Client: The target is a pentapeptide repeat-containing protein from Cyanobacteriota.

Target sequence: MRANFRKAHLNQSVLRDANLTRAYLGDAHLEEADIRGATFKFAYLSQANLKGANLCGANLTDAKISEEQLAQAKTNWATILPSGKRRIW

Starting minibinder: SAADVERFQRLDDAEVARVGRVANEVMARVLSRFTRRSDIIAALRRSAERYTGLARLGVRLMLNRVKKRARALEGKGGDAAFRAELLERLARSQ

Consultant: Every structure and change in binding discussed here is computed, not measured.

Client: What does F8L+D13H+M62R+R92Q do to the binder?

Consultant: Predicted binding is reduced, and the substitutions are dropped. In the starting binder, F8 and M62 lie against the target's W77, D13 forms a salt bridge with target R86, and R92 hydrogen-bonds to the backbone of target A71 and A73. The candidate has no reliable placement, so the loss cannot be traced to one substitution.

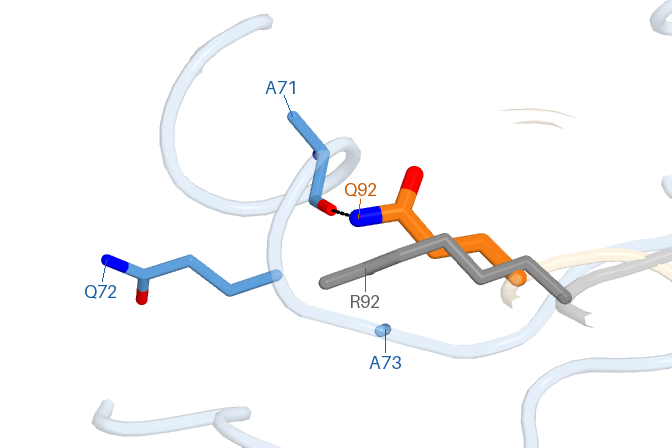
R92Q near target A71, Q72 and A73, with the old side chain gray, the new one orange and target residues blue. The close-ups each come from a single predicted structure, whose polar contacts are dashed; the discussion ignores those that don't recur across predictions.

Client: And V5F, in the first helix?

Consultant: Predicted binding is essentially unchanged. The binder's valine touches target I88, and the larger phenylalanine also reaches target K85. There seems to be room for a ring but little reward, so V5 stays.

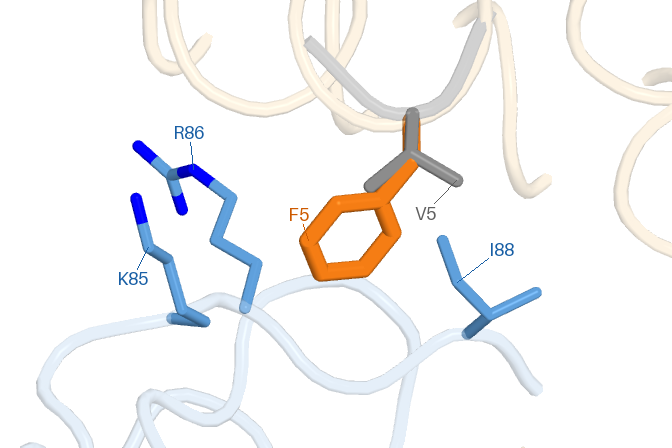
V5F beside target K85, R86 and I88.

Client: How does D13N+N24Y+L86F+R89Q fare?

Consultant: It is predicted to bind more weakly. Binder D13 loses the charge that pairs with target R86, N24 gives up the amide that hydrogen-bonds to target W77, and L86 and R89 both change beside target W89. Any of these could matter, since the new arrangement is uncertain.

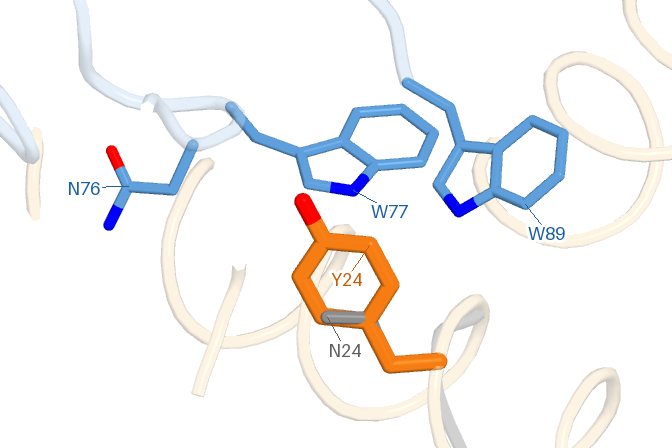
N24Y laid onto the earlier design's pose, with target N76, W77 and W89.

Client: What about V16T+V19G+V66E+R92A?

Consultant: Predicted affinity falls sharply. Binder V16 and V19 cover target W77, while V66 meets target W89. Polar groups or glycine would make poorer partners for these rings, and alanine lacks R92's hydrogen-bonding side chain. That is only inference, as no dependable complex emerges.

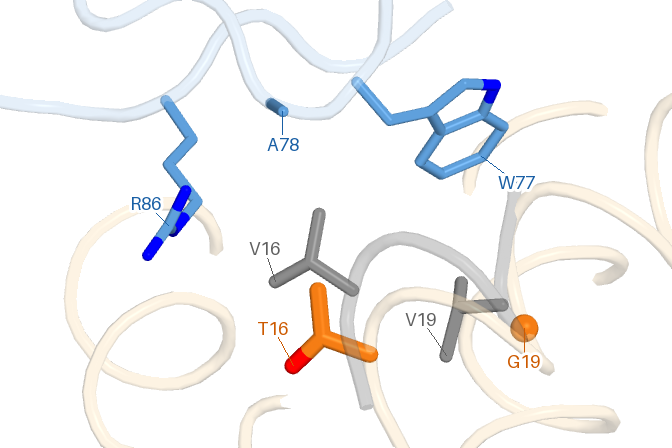
V16T and V19G laid onto the earlier design's pose, with target W77, A78 and R86.

Client: Does K68R make a difference?

Consultant: It is predicted to be harmless, but no help. This position in the binder's fourth helix keeps its positive charge, and neither side chain has a lasting contact with the target. The lysine stays.

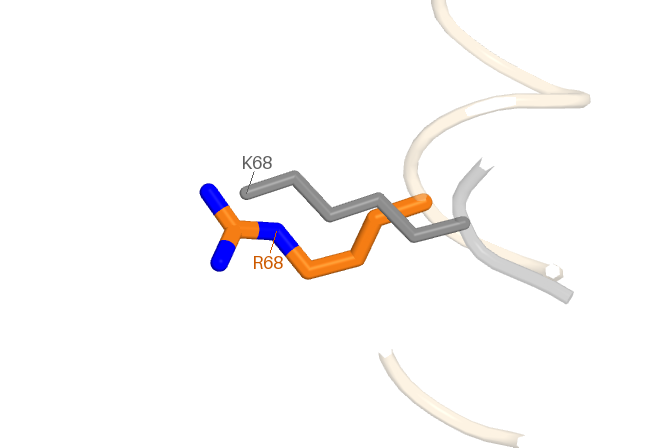
K68R, with no target residue close enough to draw.

Client: What comes of F8W+V16W+R89L+R92D?

Consultant: It is far inferior by the score. Binder F8 and V16 already touch target W77 and R86, so tryptophans there may crowd the site. The arginines facing target W89 and the backbone near target A73 also disappear. Without a trustworthy structure, these effects cannot be separated.

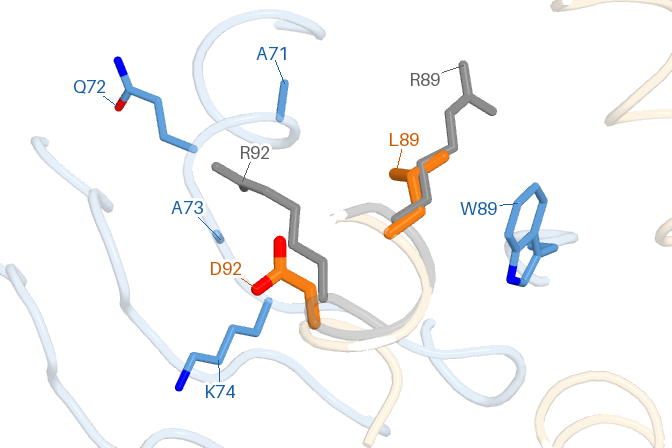
R92D and R89L laid onto the earlier design's pose, with target A71, Q72, A73, K74 and W89.

Client: And A23L+S93N?

Consultant: The pair is predicted to be harmful. Binder A23 sits against target W77, where leucine may be too bulky, while S93 only grazes target T75, N76, W77 and W89. The candidate cannot be placed with confidence, so crowding remains a guess.

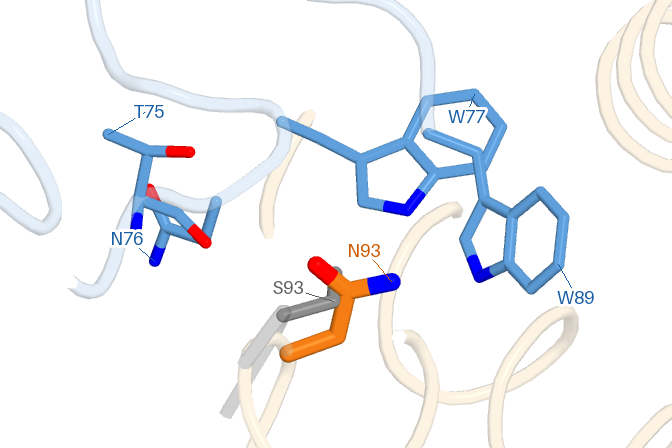
S93N laid onto the earlier design's pose, with target T75, N76, W77 and W89.

Client: What happens with A72E?

Consultant: Predicted affinity holds about level. Neither alanine nor glutamate at this spot in the binder's fourth helix engages the target consistently, which probably explains why the added charge matters little. It is not kept.

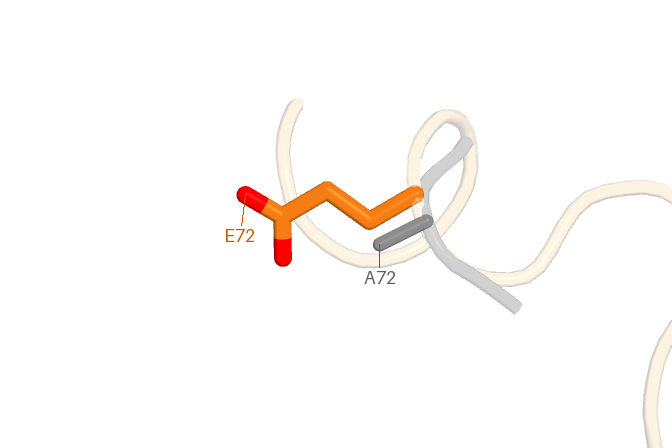
A72E, with no target residue near enough to show.

Client: How about F8Y+M62L+R89P+Q94N?

Consultant: Predicted binding is greatly reduced. Binder F8 and M62 originally touch target W77, R89 touches target W89, and Q94 just brushes target C56 and T75. Proline could disrupt the binder's fifth helix at position 89, but no reliable complex is available to single it out.

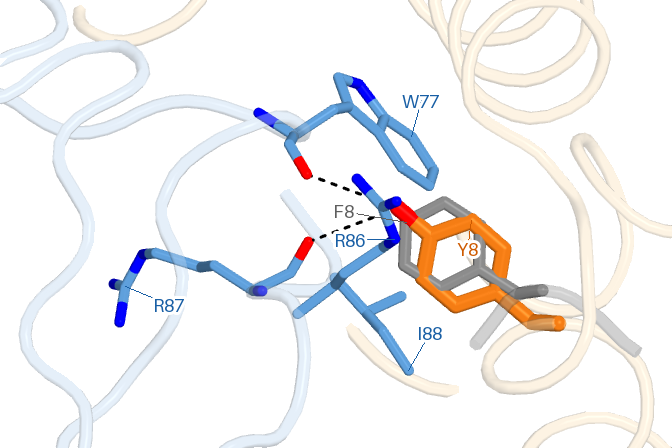
F8Y with target W77, R86, R87 and I88.

Client: What does V5I+R89F+R92A+S93E give?

Consultant: It is inferior by the score, and its position on the target is unresolved. Binder V5 changes only modestly beside target I88. The other substitutions strip positive charge from the binder's final stretch and add an acid, removing the side chain that bonds to the backbone of target A71 and A73. Which matters most is unclear.

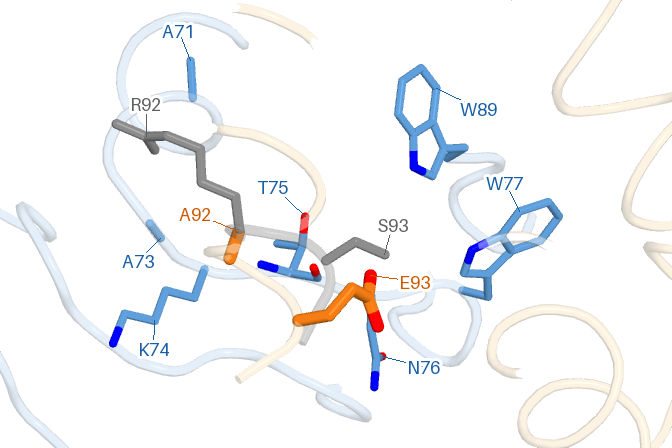
R92A and S93E laid onto the earlier design's pose, with target A71, A73, K74, T75, N76, W77 and W89.

Client: And F8Y+F34N+Y51R+R65Q?

Consultant: Predicted binding is about the same, so the starting binder remains the best design so far. Its new Y8 keeps the phenylalanine's contacts and adds hydrogen bonds to the backbone of target W77 and R87, and binder L11 gains a backbone bond to target R86. Binder Q65 still touches target I88 but loses the arginine's bond to that backbone. Gains and losses may cancel, while binder loop positions 34 and 51 stay clear of the target.

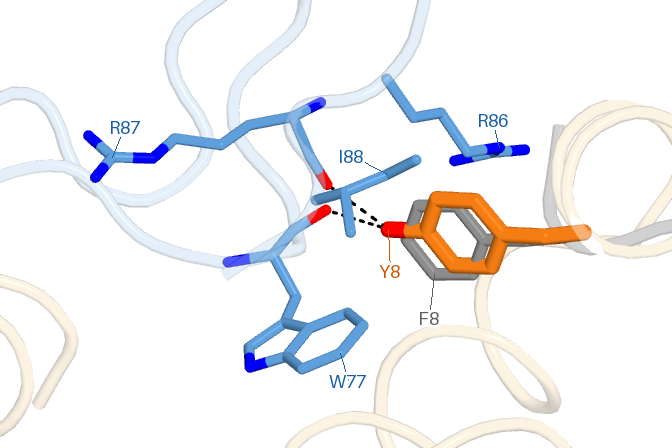
F8Y among target W77, R86, R87 and I88.

Client: What is the outcome of V5Q+F8M+Q9W+R92V?

Consultant: It is predicted to bind much more weakly. Binder V5, F8 and Q9 together meet the target's K85 to I88 stretch, with Q9 hydrogen-bonding to the backbone of target R86. Reshaping that patch while removing the R92 side chain may disturb separate footholds at once, though the new contacts cannot be established.

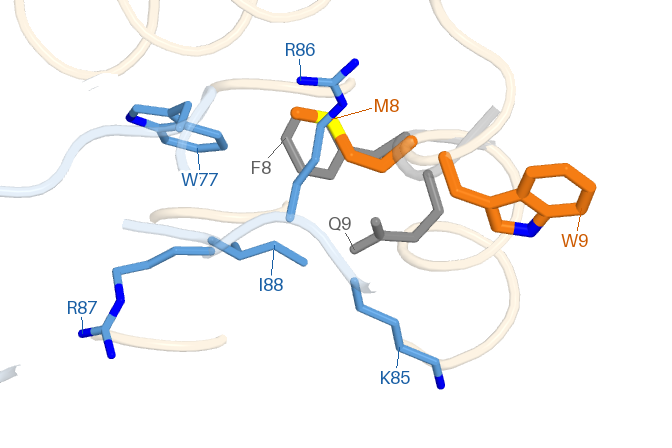
Q9W and F8M laid onto the earlier design's pose, with target W77, K85, R86, R87 and I88.

Client: What about F8M alone?

Consultant: Predicted affinity rises, making this the best design so far. The binder's phenylalanine lay against target W77, R86 and I88. Methionine keeps the I88 contact, and the backbones of binder M8 and L11 now bond to target R86. Binder D13 also reaches target A78 and L90 reaches target W89, while V5, L61 and V66 lose their contacts with target I88, W77 and W89, respectively. A flexible side chain may let the binder settle more favorably.

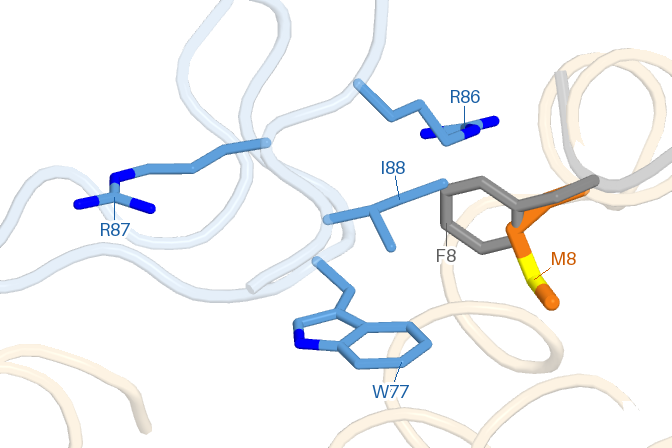
F8M next to target W77, R86, R87 and I88.

Client: With M8 in place, how does M27I+S38E+K68L+R89Y do?

Consultant: It is predicted to bind more tightly, and all these substitutions carry forward. Like the arginine before it, binder Y89 rests against target W89, but it also hydrogen-bonds to target W77. Binder V66 regains target W89, while I27 and L90 lose it, and the bonds from M8 to target R86 and from R92 to target A71 disappear. Binder positions 38 and 68 have no persistent contact. The tyrosine is a plausible contributor, but it is not tested alone.

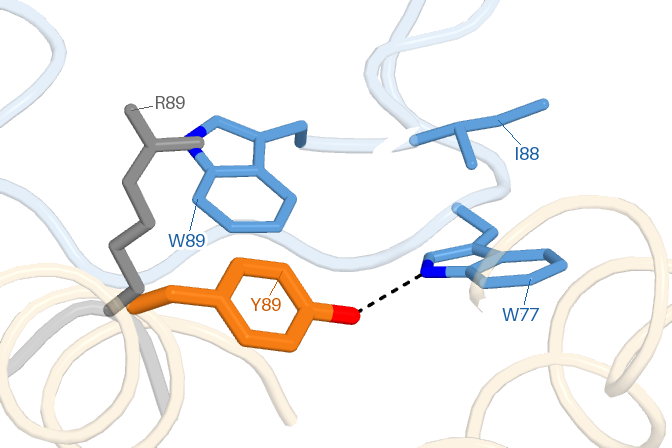
R89Y with target W77, I88 and W89.

Client: What does L11A+Y89W do to that design?

Consultant: Predicted affinity drops steeply, so L11 and Y89 stay. The binder's new tryptophan still touches the target's own W89, but the hydrogen bond to target W77 is gone. Binder M62, R65 and V66 lose packing against target W77, I88 and W89, respectively, and new bonds to the target's backbone apparently fail to compensate. The bulkier ring may be responsible, although binder A11, which keeps its backbone bond to target R86, cannot be ruled out.

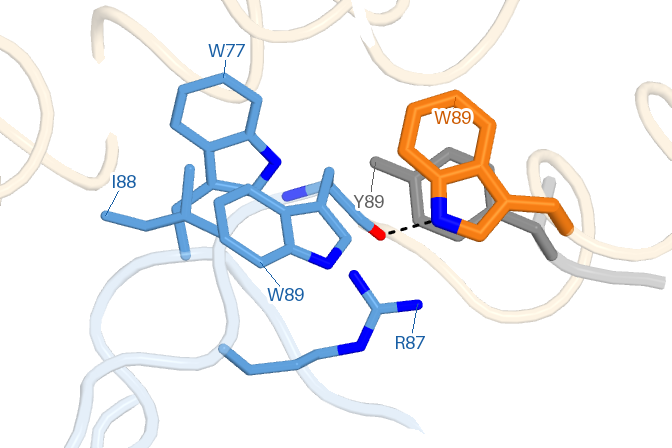
Y89W with target W77, R87, I88 and W89.

Client: And M8Y+D13K+V66I+Y89L?

Consultant: This combination is predicted to be very harmful. Binder K13 puts a positive charge where aspartate paired with target R86, and L89 cannot make the tyrosine's hydrogen bond to target W77. Binder M8 and V66 also grow beside target W77 and W89. Repulsion and lost bonding are plausible causes, but the bound geometry is uncertain.

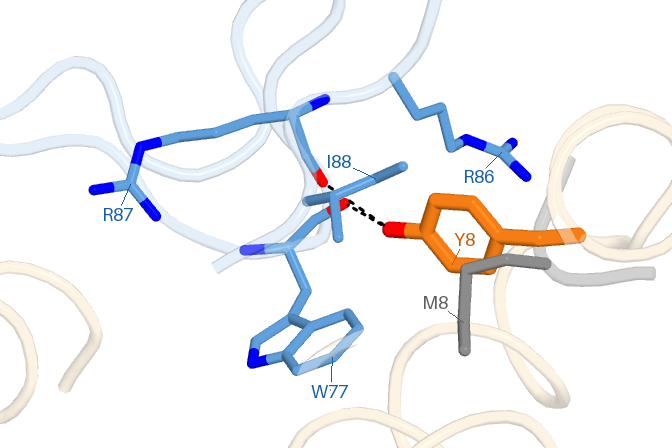
M8Y near target W77, R86, R87 and I88.

Client: How does M62I+R65Q fare?

Consultant: It is superior by the score, and both substitutions are kept. Binder I62 touches target W77 and W89, as methionine did, while Q65 retains the arginine's contact with target W89 but not I88. Binder L61 returns to target W77, and R92 bonds to the backbone of target W89. Shorter side chains in the fourth helix may allow a closer fit, though neither substitution is isolated.

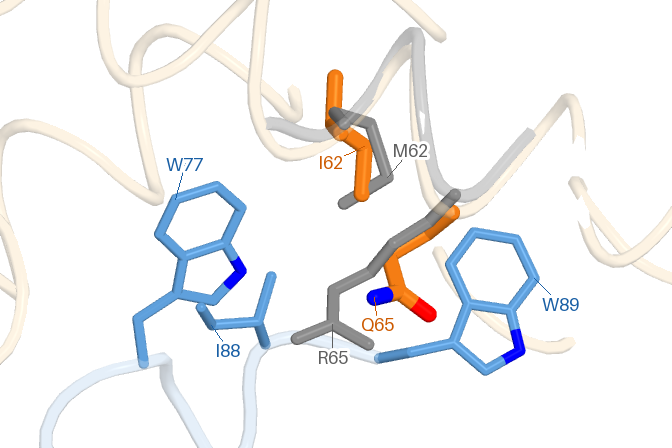
M62I and R65Q with target W77, I88 and W89.

Client: Which design is best overall?

Consultant: The one carrying F8M+M27I+S38E+M62I+R65Q+K68L+R89Y. Its predicted binding is greatly improved over the start, and its interface is modelled with confidence.

Final sequence: SAADVERMQRLDDAEVARVGRVANEVIARVLSRFTRREDIIAALRRSAERYTGLARLGVRLILNQVKLRARALEGKGGDAAFRAELLEYLARSQ

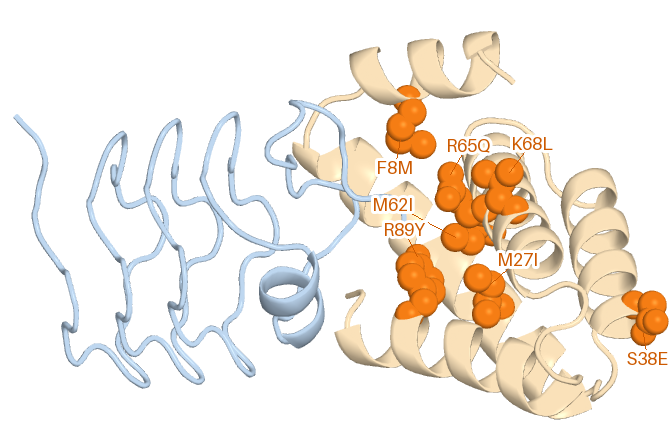
The whole final complex, with the target pale blue, the binder pale orange and side chains that differ from the start as orange spheres.

Client: What does this target want from a binder?

Consultant: The predictions favor a largely nonpolar surface around the target's exposed W77 and W89. Binder M8, V16, V19, A23 and L61 surround W77, while Q65, V66, R69 and L86 meet W89, and I62 touches both. Flexible methionine at binder position 8 is the only gain shown by a lone substitution. Tyrosine at 89 appears to suit the site, with its ring against target W89 and hydrogen bonds to target W77 and the I88 backbone.

Around that core, they favor an acid at binder position 13 for target R86, and backbone pairing from binder L11 to target R86 and from R92 and Q94 to target T75. Every candidate replacing D13 or R92 fares worse, though always alongside other substitutions, and R92 does lie near the like charge of target R87.

With the same caution about combined changes, the predictions argue against extra bulk at binder positions 16 and 23, polar groups or glycine in place of the valines facing the tryptophans, and proline or tryptophan at 89.